# Mutating a minibinder against CsaA

The target is the bacterial protein CsaA: MNKAEIVYDDFAKVEMRLGKIVEVKDFTRARNPSYKVCVDFGDLGQRWSSAQIKNYSEEELLGRPVVCVVNMPPRNIAGFKSEVLVMGVPNEAGETILLQPSHDAVLGSEVF

The starting binder is: SNAFSDEQLHQEPLEGGANSPNPELRKEFREILAQYEKDMEKAKSQEESEKAFDVFLEKALPLLEKAGETELLEQFKAYPQ

Here is the predicted structure of the unmutated complex.
């Protein structure tokens, strides 16, 4: 393990929620090939993010459940405000593979 | 690296050596960058924040060209309009 041990209260400070991608745009101003995605959290509203996920097509992304960190300050990327962090893990080629539940889950629910 | 960070906009705009060939243009670039950062903080929509970047590029690109800052200029030219 590369990080120091934490307690439950440290984990609980990070708010992660299930969202669904409802809009996908090319982010041509980003330094690396990226999309802008709009993530719907249901009653909690919609927020934008950018991610290096061009390994997915727009068709694969639309409607996809995603896990996001929602309680960090926005990042400004070439004038775009990226409001949430879309969570992923790398494959063997180093591409981002998006985290999602394996079964249907409640939109906007918090990850525990 | 994750693409969520815009390190090019937040890196020191010109190398800070005492012998910079255009110190007055370096100061002007810092002022343009500082104004961009204020505009981003005030922006109330994605449209406003993206326009703030457009204004920054309109001012910054000619200045970097005059200063002979070719490495920075090429980095910013990689941003499409």

All structures and effects on binding described here are computed, so they are plausible guesses rather than measurements.

Round 1. H10F replaces a histidine in the binder's first helix that has no steady contact with the target. The result is a predicted gain, and the mutation enters the parent sequence, the best design so far, on which each new round builds. Phe10 makes no steady contact either, but the binder settles into a different pose. Direct contacts do not explain the improvement.

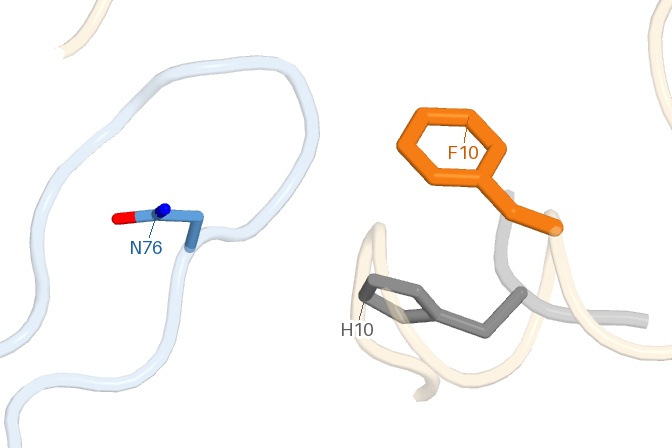
H10F is shown with target Asn76, with the old side chain in gray, the new one in orange and the target in blue. Only one of the repeated predictions is pictured each time, with dashes for its possible hydrogen bonds; only those that persist from model to model count as bonds in the text.

Round 2. F53Q/Y79L changes two aromatic residues of the binder. Phe53, in helix 3, rests against target Ala78 and Gly79, while the loop residue Tyr79 touches that same alanine and hydrogen-bonds to its backbone. The modelled interaction gets much weaker, and both mutations are dropped. The binder can no longer be placed reliably, perhaps because this patch needs a ring to cover it, though the two effects cannot be separated.

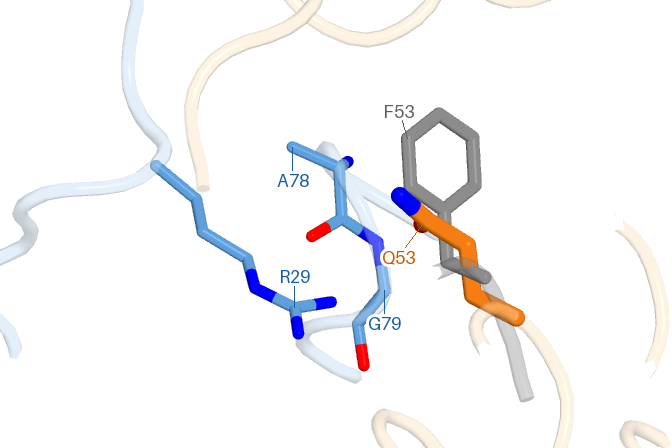
F53Q is shown with target Arg29, Ala78 and Gly79.

Round 3. D6I alters an aspartate in helix 1 that lies against target Asn76 and Ile77. Its main chain hydrogen-bonds to that of Asn76, and its side chain to the backbone of target Ala78 and Gly79. The mutation is computed to be strongly unfavorable and is discarded. No dependable pose emerges. The position probably needs a hydrogen-bonding side chain, which isoleucine lacks.

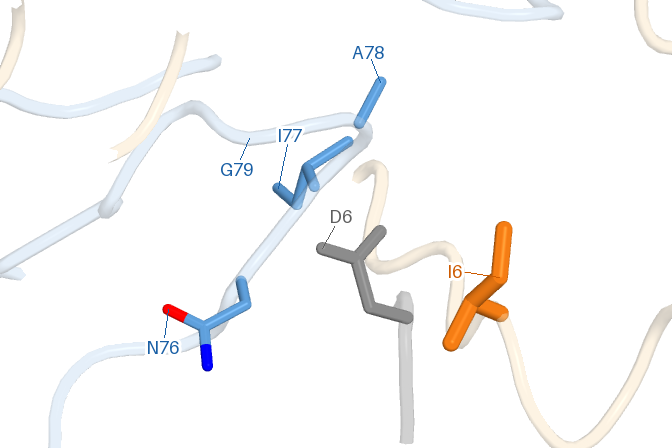
D6I appears beside target Asn76, Ile77, Ala78 and Gly79.

Round 4. E50W puts tryptophan in helix 3, where the binder's Glu50 forms a salt bridge with target Lys36 and touches Phe80. Predicted binding is essentially unchanged, so the parent sequence keeps glutamate. In a shifted pose, Trp50 lies against target Phe27 and Arg29, and its backbone hydrogen-bonds to Arg29 and Gly79. These contacts, with new ones from binder Leu9, Tyr36 and Ala43, may just offset the lost salt bridge.

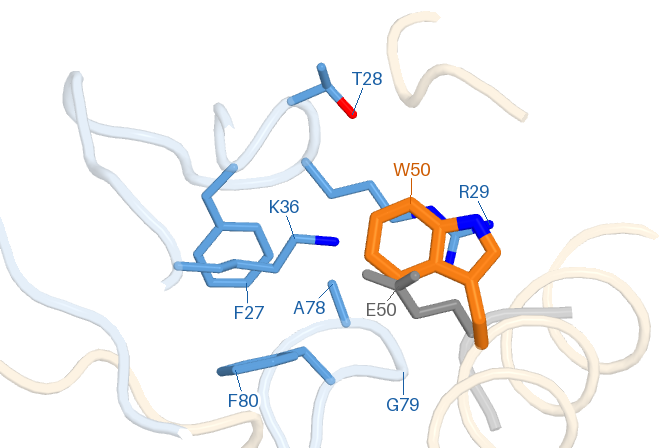
E50W is drawn among target residues including Phe27, Arg29, Lys36 and Phe80.

Round 5. N2Y enlarges a residue at the start of helix 1 that has no consistent partner on the target. The variant underperforms in silico and is set aside. Tyr2 hydrogen-bonds to the backbone of target Val86, and binder Phe4 meets target Arg75 as the pose moves. These added contacts leave the loss unexplained.

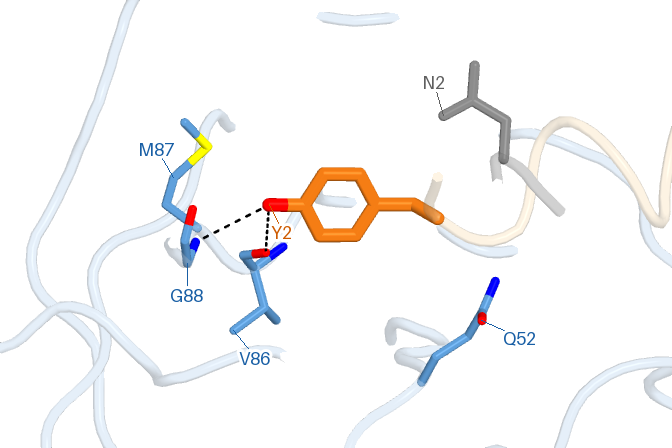
N2Y is shown with target Gln52, Val86, Met87 and Gly88.

Round 6. D6P/F53N changes binder Asp6, which engages the target from Asn76 to Gly79, and Phe53, which covers target Ala78 and Gly79. A large predicted loss follows, and neither mutation is kept. The binder finds no convincing placement. Proline lacks a backbone amide hydrogen and can distort a helix, while asparagine offers little nonpolar surface, so either could be responsible.

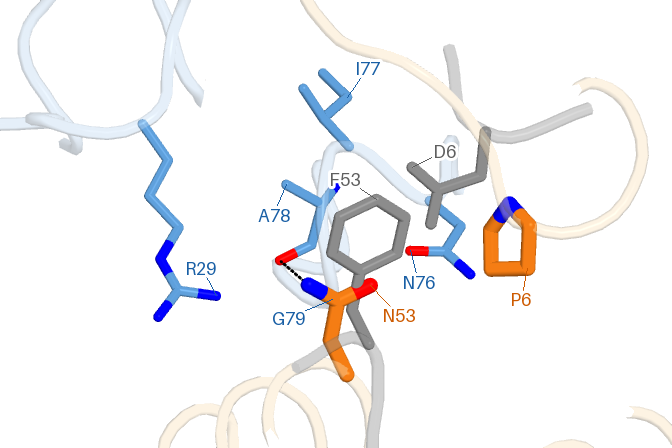
D6P/F53N appears with target Arg29 and Asn76 through Gly79.

Round 7. M40S/D54Y shortens Met40 in helix 2, which touches target Asn76, Gly79 and Lys81, and replaces Asp54 in helix 3, the salt-bridge partner of target Arg29. The pair is computed to be unfavorable, leaving the parent sequence as it was. The pose is too uncertain to read new contacts from. Lost packing, lost charge pairing or both may be the cause.

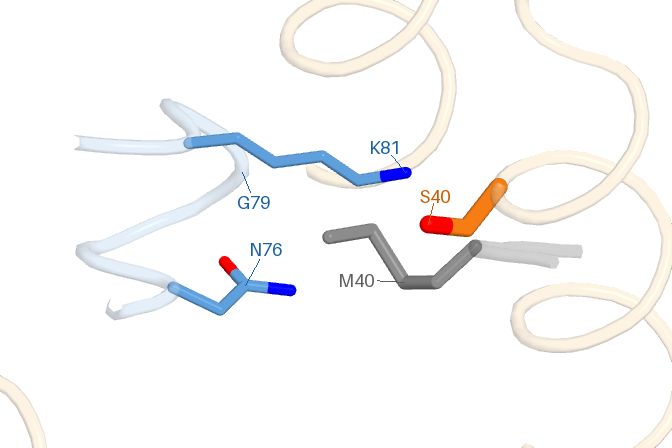
M40S is drawn with target Asn76, Gly79 and Lys81.

Round 8. D6E/P13M lengthens the binder's Asp6, which contacts target Asn76 through Gly79, and replaces a helix 1 proline that has no steady target contact. The modelled interaction gets stronger, and both mutations join the parent sequence. The pose shifts: Glu6 hydrogen-bonds to target Asn32 and the Arg31 backbone while lying against Arg31 and Ile77, and Met13 only grazes Arg31. Binder Glu7 now engages target Arg75 and Asn76, and binder Leu9 meets Arg31, although Met40 loosens its packing. The longer acid may reach new partners, and removing proline may steady the helix, but neither change is tested alone.

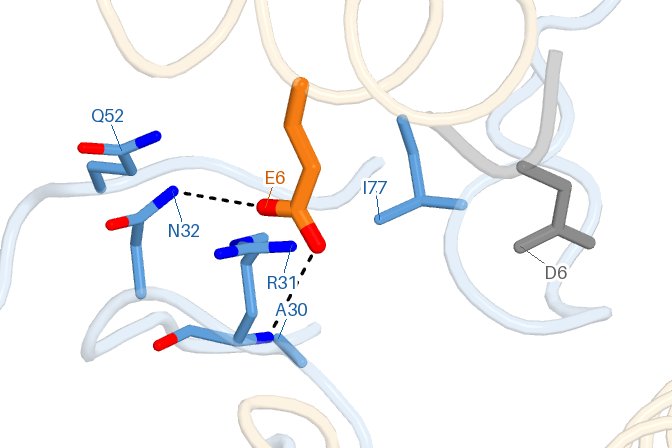
D6E is shown with target Arg31, Asn32 and Ile77, with the old binder laid onto the new pose.

Round 9. Y36Q replaces a helix 2 tyrosine that hydrogen-bonds to target Asn76. This brings a predicted loss, and tyrosine stays. Gln36 still bonds to Asn76, but binder Glu7 loses its bond to that residue's backbone, and binder Glu50 no longer packs against target Gly79. The ring may therefore help position other parts of the interface.

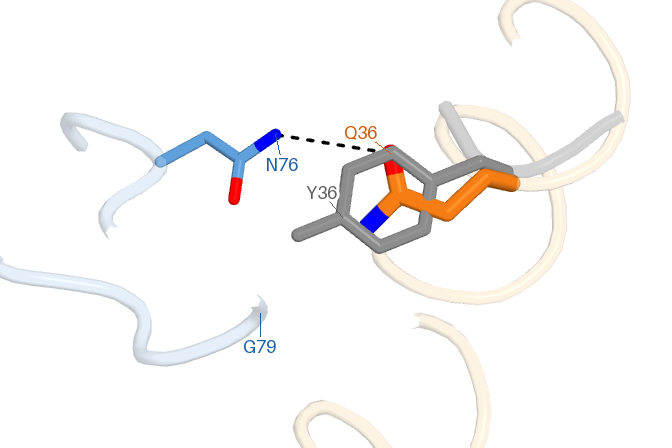
Y36Q appears with target Asn76 and Gly79, with the old binder superimposed on the new pose.

Round 10. F53E puts a carboxylate where the binder's phenyl ring covers target Ala78 and Gly79. The variant underperforms badly in silico and is rejected. No reliable pose remains. This single mutation shows that position 53 matters in its own right, probably because a charged group is costly to bury against an alanine and a glycine.

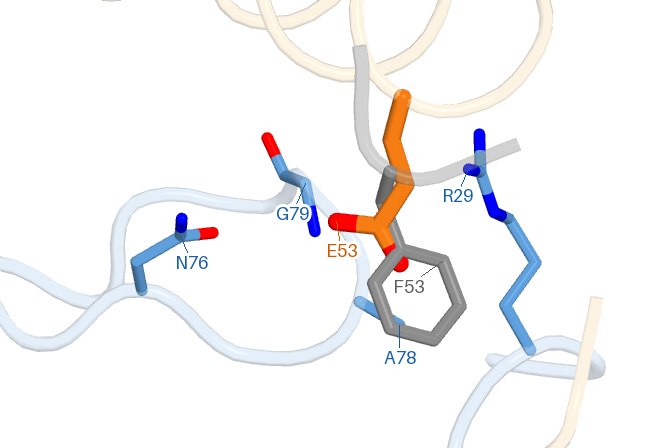
F53E is shown with target Arg29, Asn76, Ala78 and Gly79.

Round 11. M13F/F53W changes binder Met13, which only brushes target Arg31, and enlarges the ring over target Ala78 and Gly79. The predicted loss is large, so neither is carried forward. Phe13 has no steady contact, while Trp53 touches target Arg29 and Ala78 but leaves Gly79. Binder Tyr79 also loses target Ala78, despite new contacts from helix 1. Tryptophan may be too bulky here, though M13F could contribute.

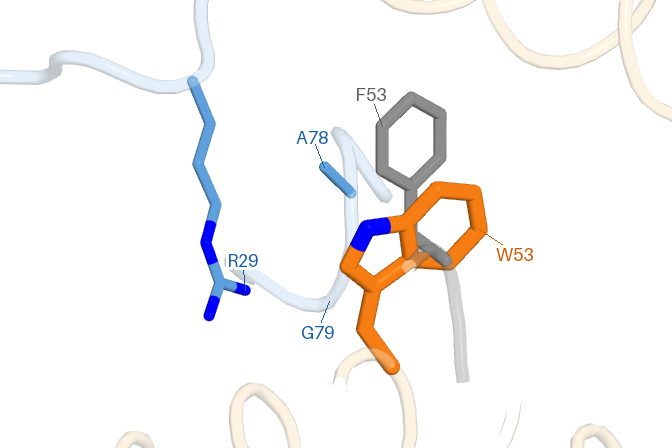
F53W is drawn beside target Arg29, Ala78 and Gly79.

Round 12. M40V/A78M alters binder Met40, now only skimming target Asn76, Gly79 and Lys81, and the binder's own Ala78, which sits in helix 4 against target Arg31. The modelled interaction weakens, and the pair is dropped. Val40 hydrogen-bonds through its backbone to Lys81, and Met78 still touches Arg31. However, binder Phe53 loses target Gly79 and binder Tyr79 loses Arg31, suggesting that one or both mutations disturb the seating of these rings.

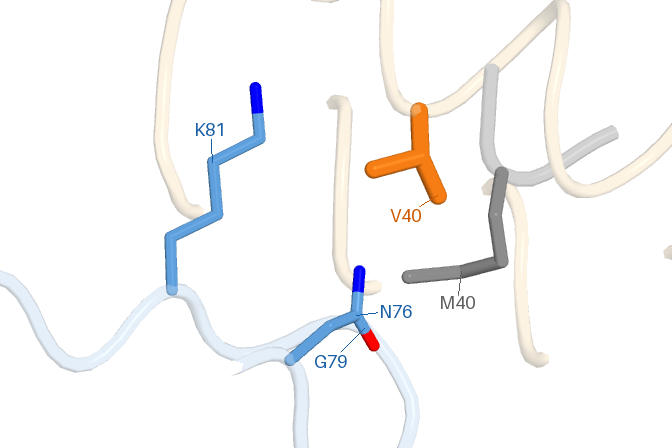
M40V is shown with target Asn76, Gly79 and Lys81.

Round 13. F53T places a small, branched residue where binder Phe53 meets target Ala78 and Gly79. It is computed to be highly unfavorable and is not kept. Thr53 touches the same partners, but binder Ser49 and Glu50 give up contacts with Gly79. Threonine probably covers the patch less fully than a broad, flat ring does.

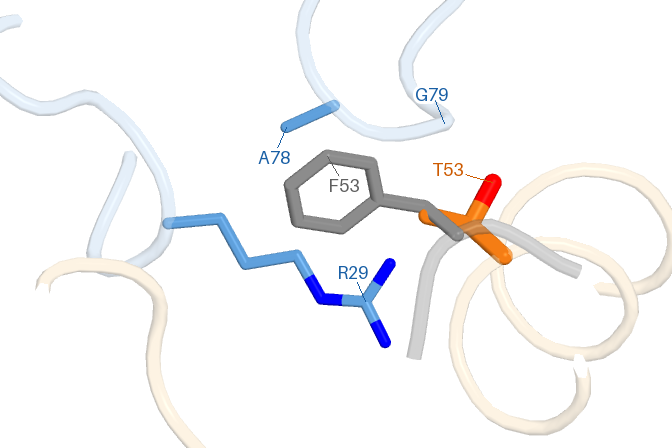
F53T appears with target Arg29, Ala78 and Gly79.

Round 14. Y36Q/Q46S again replaces the binder tyrosine bonded to target Asn76. It also shortens Gln46 in helix 3, which lies along target Phe80 and Lys81 and hydrogen-bonds to the Lys81 backbone. A large predicted loss rules the pair out. In a shifted pose, Gln36 keeps the Asn76 bond, while Ser46 trades the old contacts for a hydrogen bond to target Lys36. Since Y36Q alone costs less, Q46S likely adds to the damage through its shorter reach.

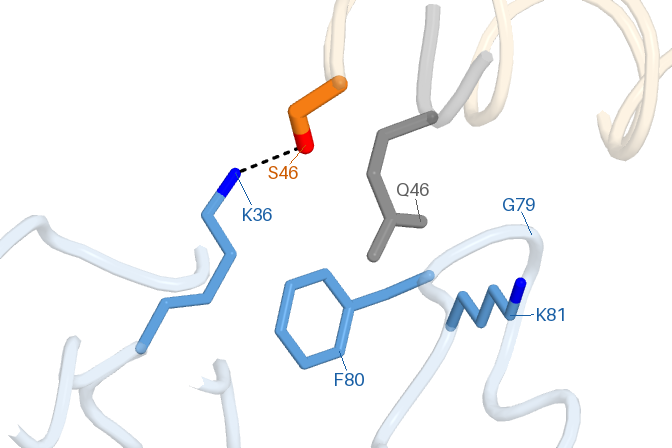
Q46S is drawn with target Lys36, Gly79, Phe80 and Lys81.

Round 15. F53I swaps the binder's ring over target Ala78 and Gly79 for an aliphatic side chain. The modelled interaction becomes far weaker, and phenylalanine remains. The binder has no trustworthy pose. Being hydrophobic is apparently not enough: taken together, the substitutions here point to a need for phenylalanine's particular size and flatness.

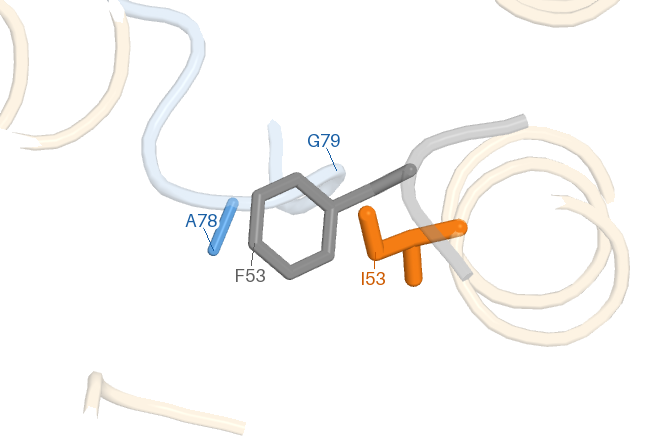
F53I is shown beside target Ala78 and Gly79.

Round 16. E6D/P80Q shortens binder Glu6, which contacts target Arg31, Asn32 and Ile77, and replaces the loop residue Pro80, which rests on target Thr28 and Arg29. The variant underperforms the parent sequence in silico and is discarded. Asp6 reaches only Asn32, and Gln80 has no lasting contact. Shorter reach and a floppier binder tail are both plausible causes.

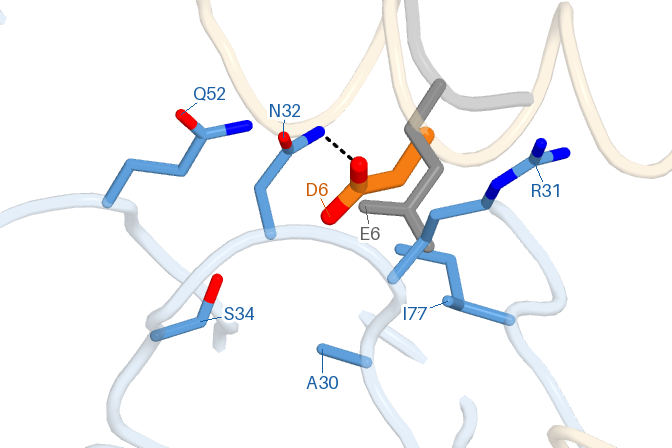
E6D appears among target residues including Arg31, Asn32 and Ile77.

Round 17. L9W enlarges a helix 1 leucine that leans on target Arg31. The outcome is a large predicted loss, so leucine is retained. Trp9 still touches Arg31, but binder Gln75, Ala78 and Tyr79 all lose their contacts with it. The indole probably crowds an arginine that several binder residues share.

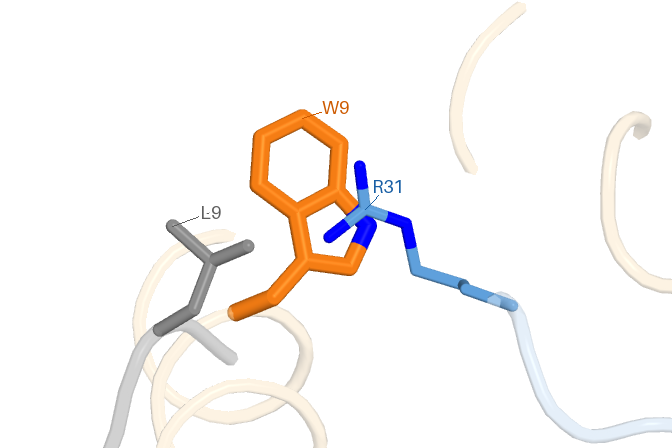
L9W is shown with target Arg31.

Round 18. A3D introduces an acid early in helix 1, where alanine makes only glancing contact with target Gln52 and Arg75. The mutation is computed to be favorable and becomes part of the parent sequence. Asp3 hydrogen-bonds to target Ser50 and Ser82 and lies against Arg75 and Ile77. Binder Phe53 and Pro80 gain contacts with target Arg29, while binder Ala78 leaves target Arg31. The serine hydroxyls and nearby positive charge likely make a good site for a carboxylate.

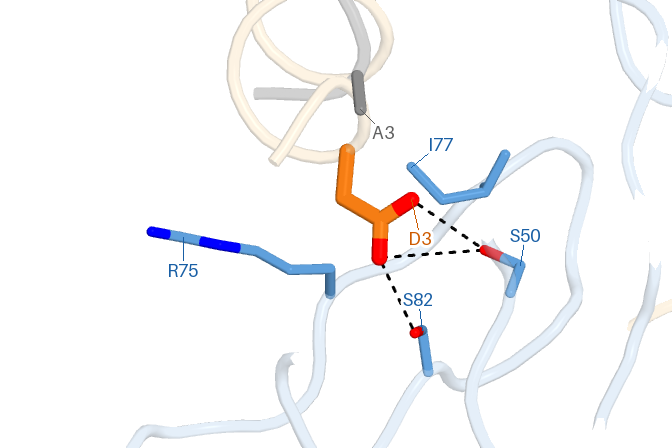
A3D is drawn with target Ser50, Arg75, Ile77 and Ser82, with the old binder overlaid on the new pose.

Round 19. E6N/P80L changes binder Glu6, which touches target Arg31 and Ile77 and bonds to the Arg31 backbone, and binder Pro80, which lies along target Thr28, Arg29 and Ala30. The modelled interaction weakens sharply, and both are rejected. Asn6 scarcely reaches the old partners, and Leu80 has no steady contact. As in round 16, lost reach and lost loop rigidity are likely contributors that cannot be told apart.

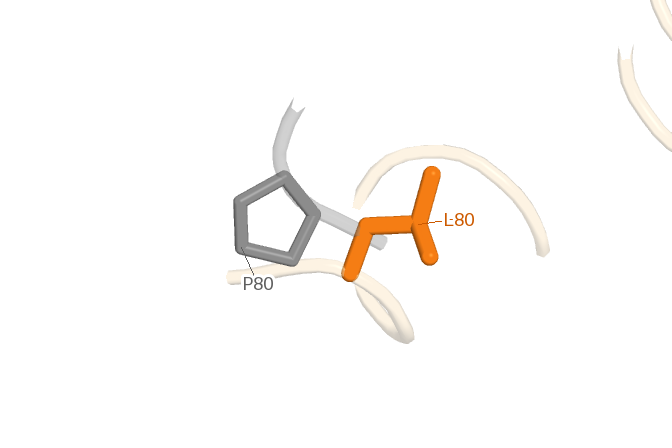
P80L is shown with the old binder laid onto the new pose and no target residue near enough to draw.

The best design is the one from round 18, which carries A3D/D6E/H10F/P13M and far outperforms the starting binder in silico. Its sequence is: SNDFSEEQLFQEMLEGGANSPNPELRKEFREILAQYEKDMEKAKSQEESEKAFDVFLEKALPLLEKAGETELLEQFKAYPQ

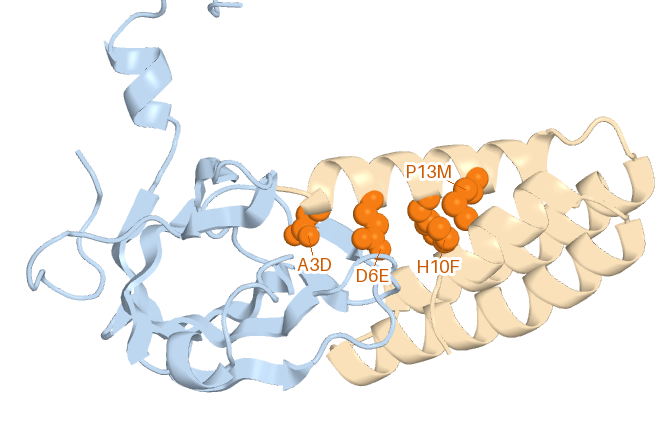
The final complex has the target in pale blue, the binder in pale orange and the side chains that differ from the start as orange spheres.

Against CsaA, the predictions favor a binder that engages both the target loop from Thr28 to Asn32 and the stretch from Arg75 to Ser82. The clearest preference is for phenylalanine at binder position 53, over target Ala78 and Gly79. Glutamate, threonine and isoleucine each bring a large predicted loss there, as do paired mutations that include glutamine, asparagine or tryptophan.

In helix 1, the predictions favor acids with suitable reach: Asp3 for target Ser50 and Ser82, and probably Glu6 for the Arg31 backbone. Binder Phe10 helps for reasons the contacts do not reveal, and the contribution of Met13 is unresolved. Elsewhere on the binder, they favor keeping Tyr36 at target Asn76 and the long, polar Gln46 along target Phe80 and Lys81. Support for binder Asp54, Tyr79 and Pro80, which supply a salt bridge, a ring and a rigid loop residue, comes only from paired mutations, while position 50 accepts either glutamate or tryptophan.

The changes to avoid are extra bulk at binder position 9 beside target Arg31, a nonpolar residue at position 6, tyrosine at position 2 and, above all, replacement of Phe53.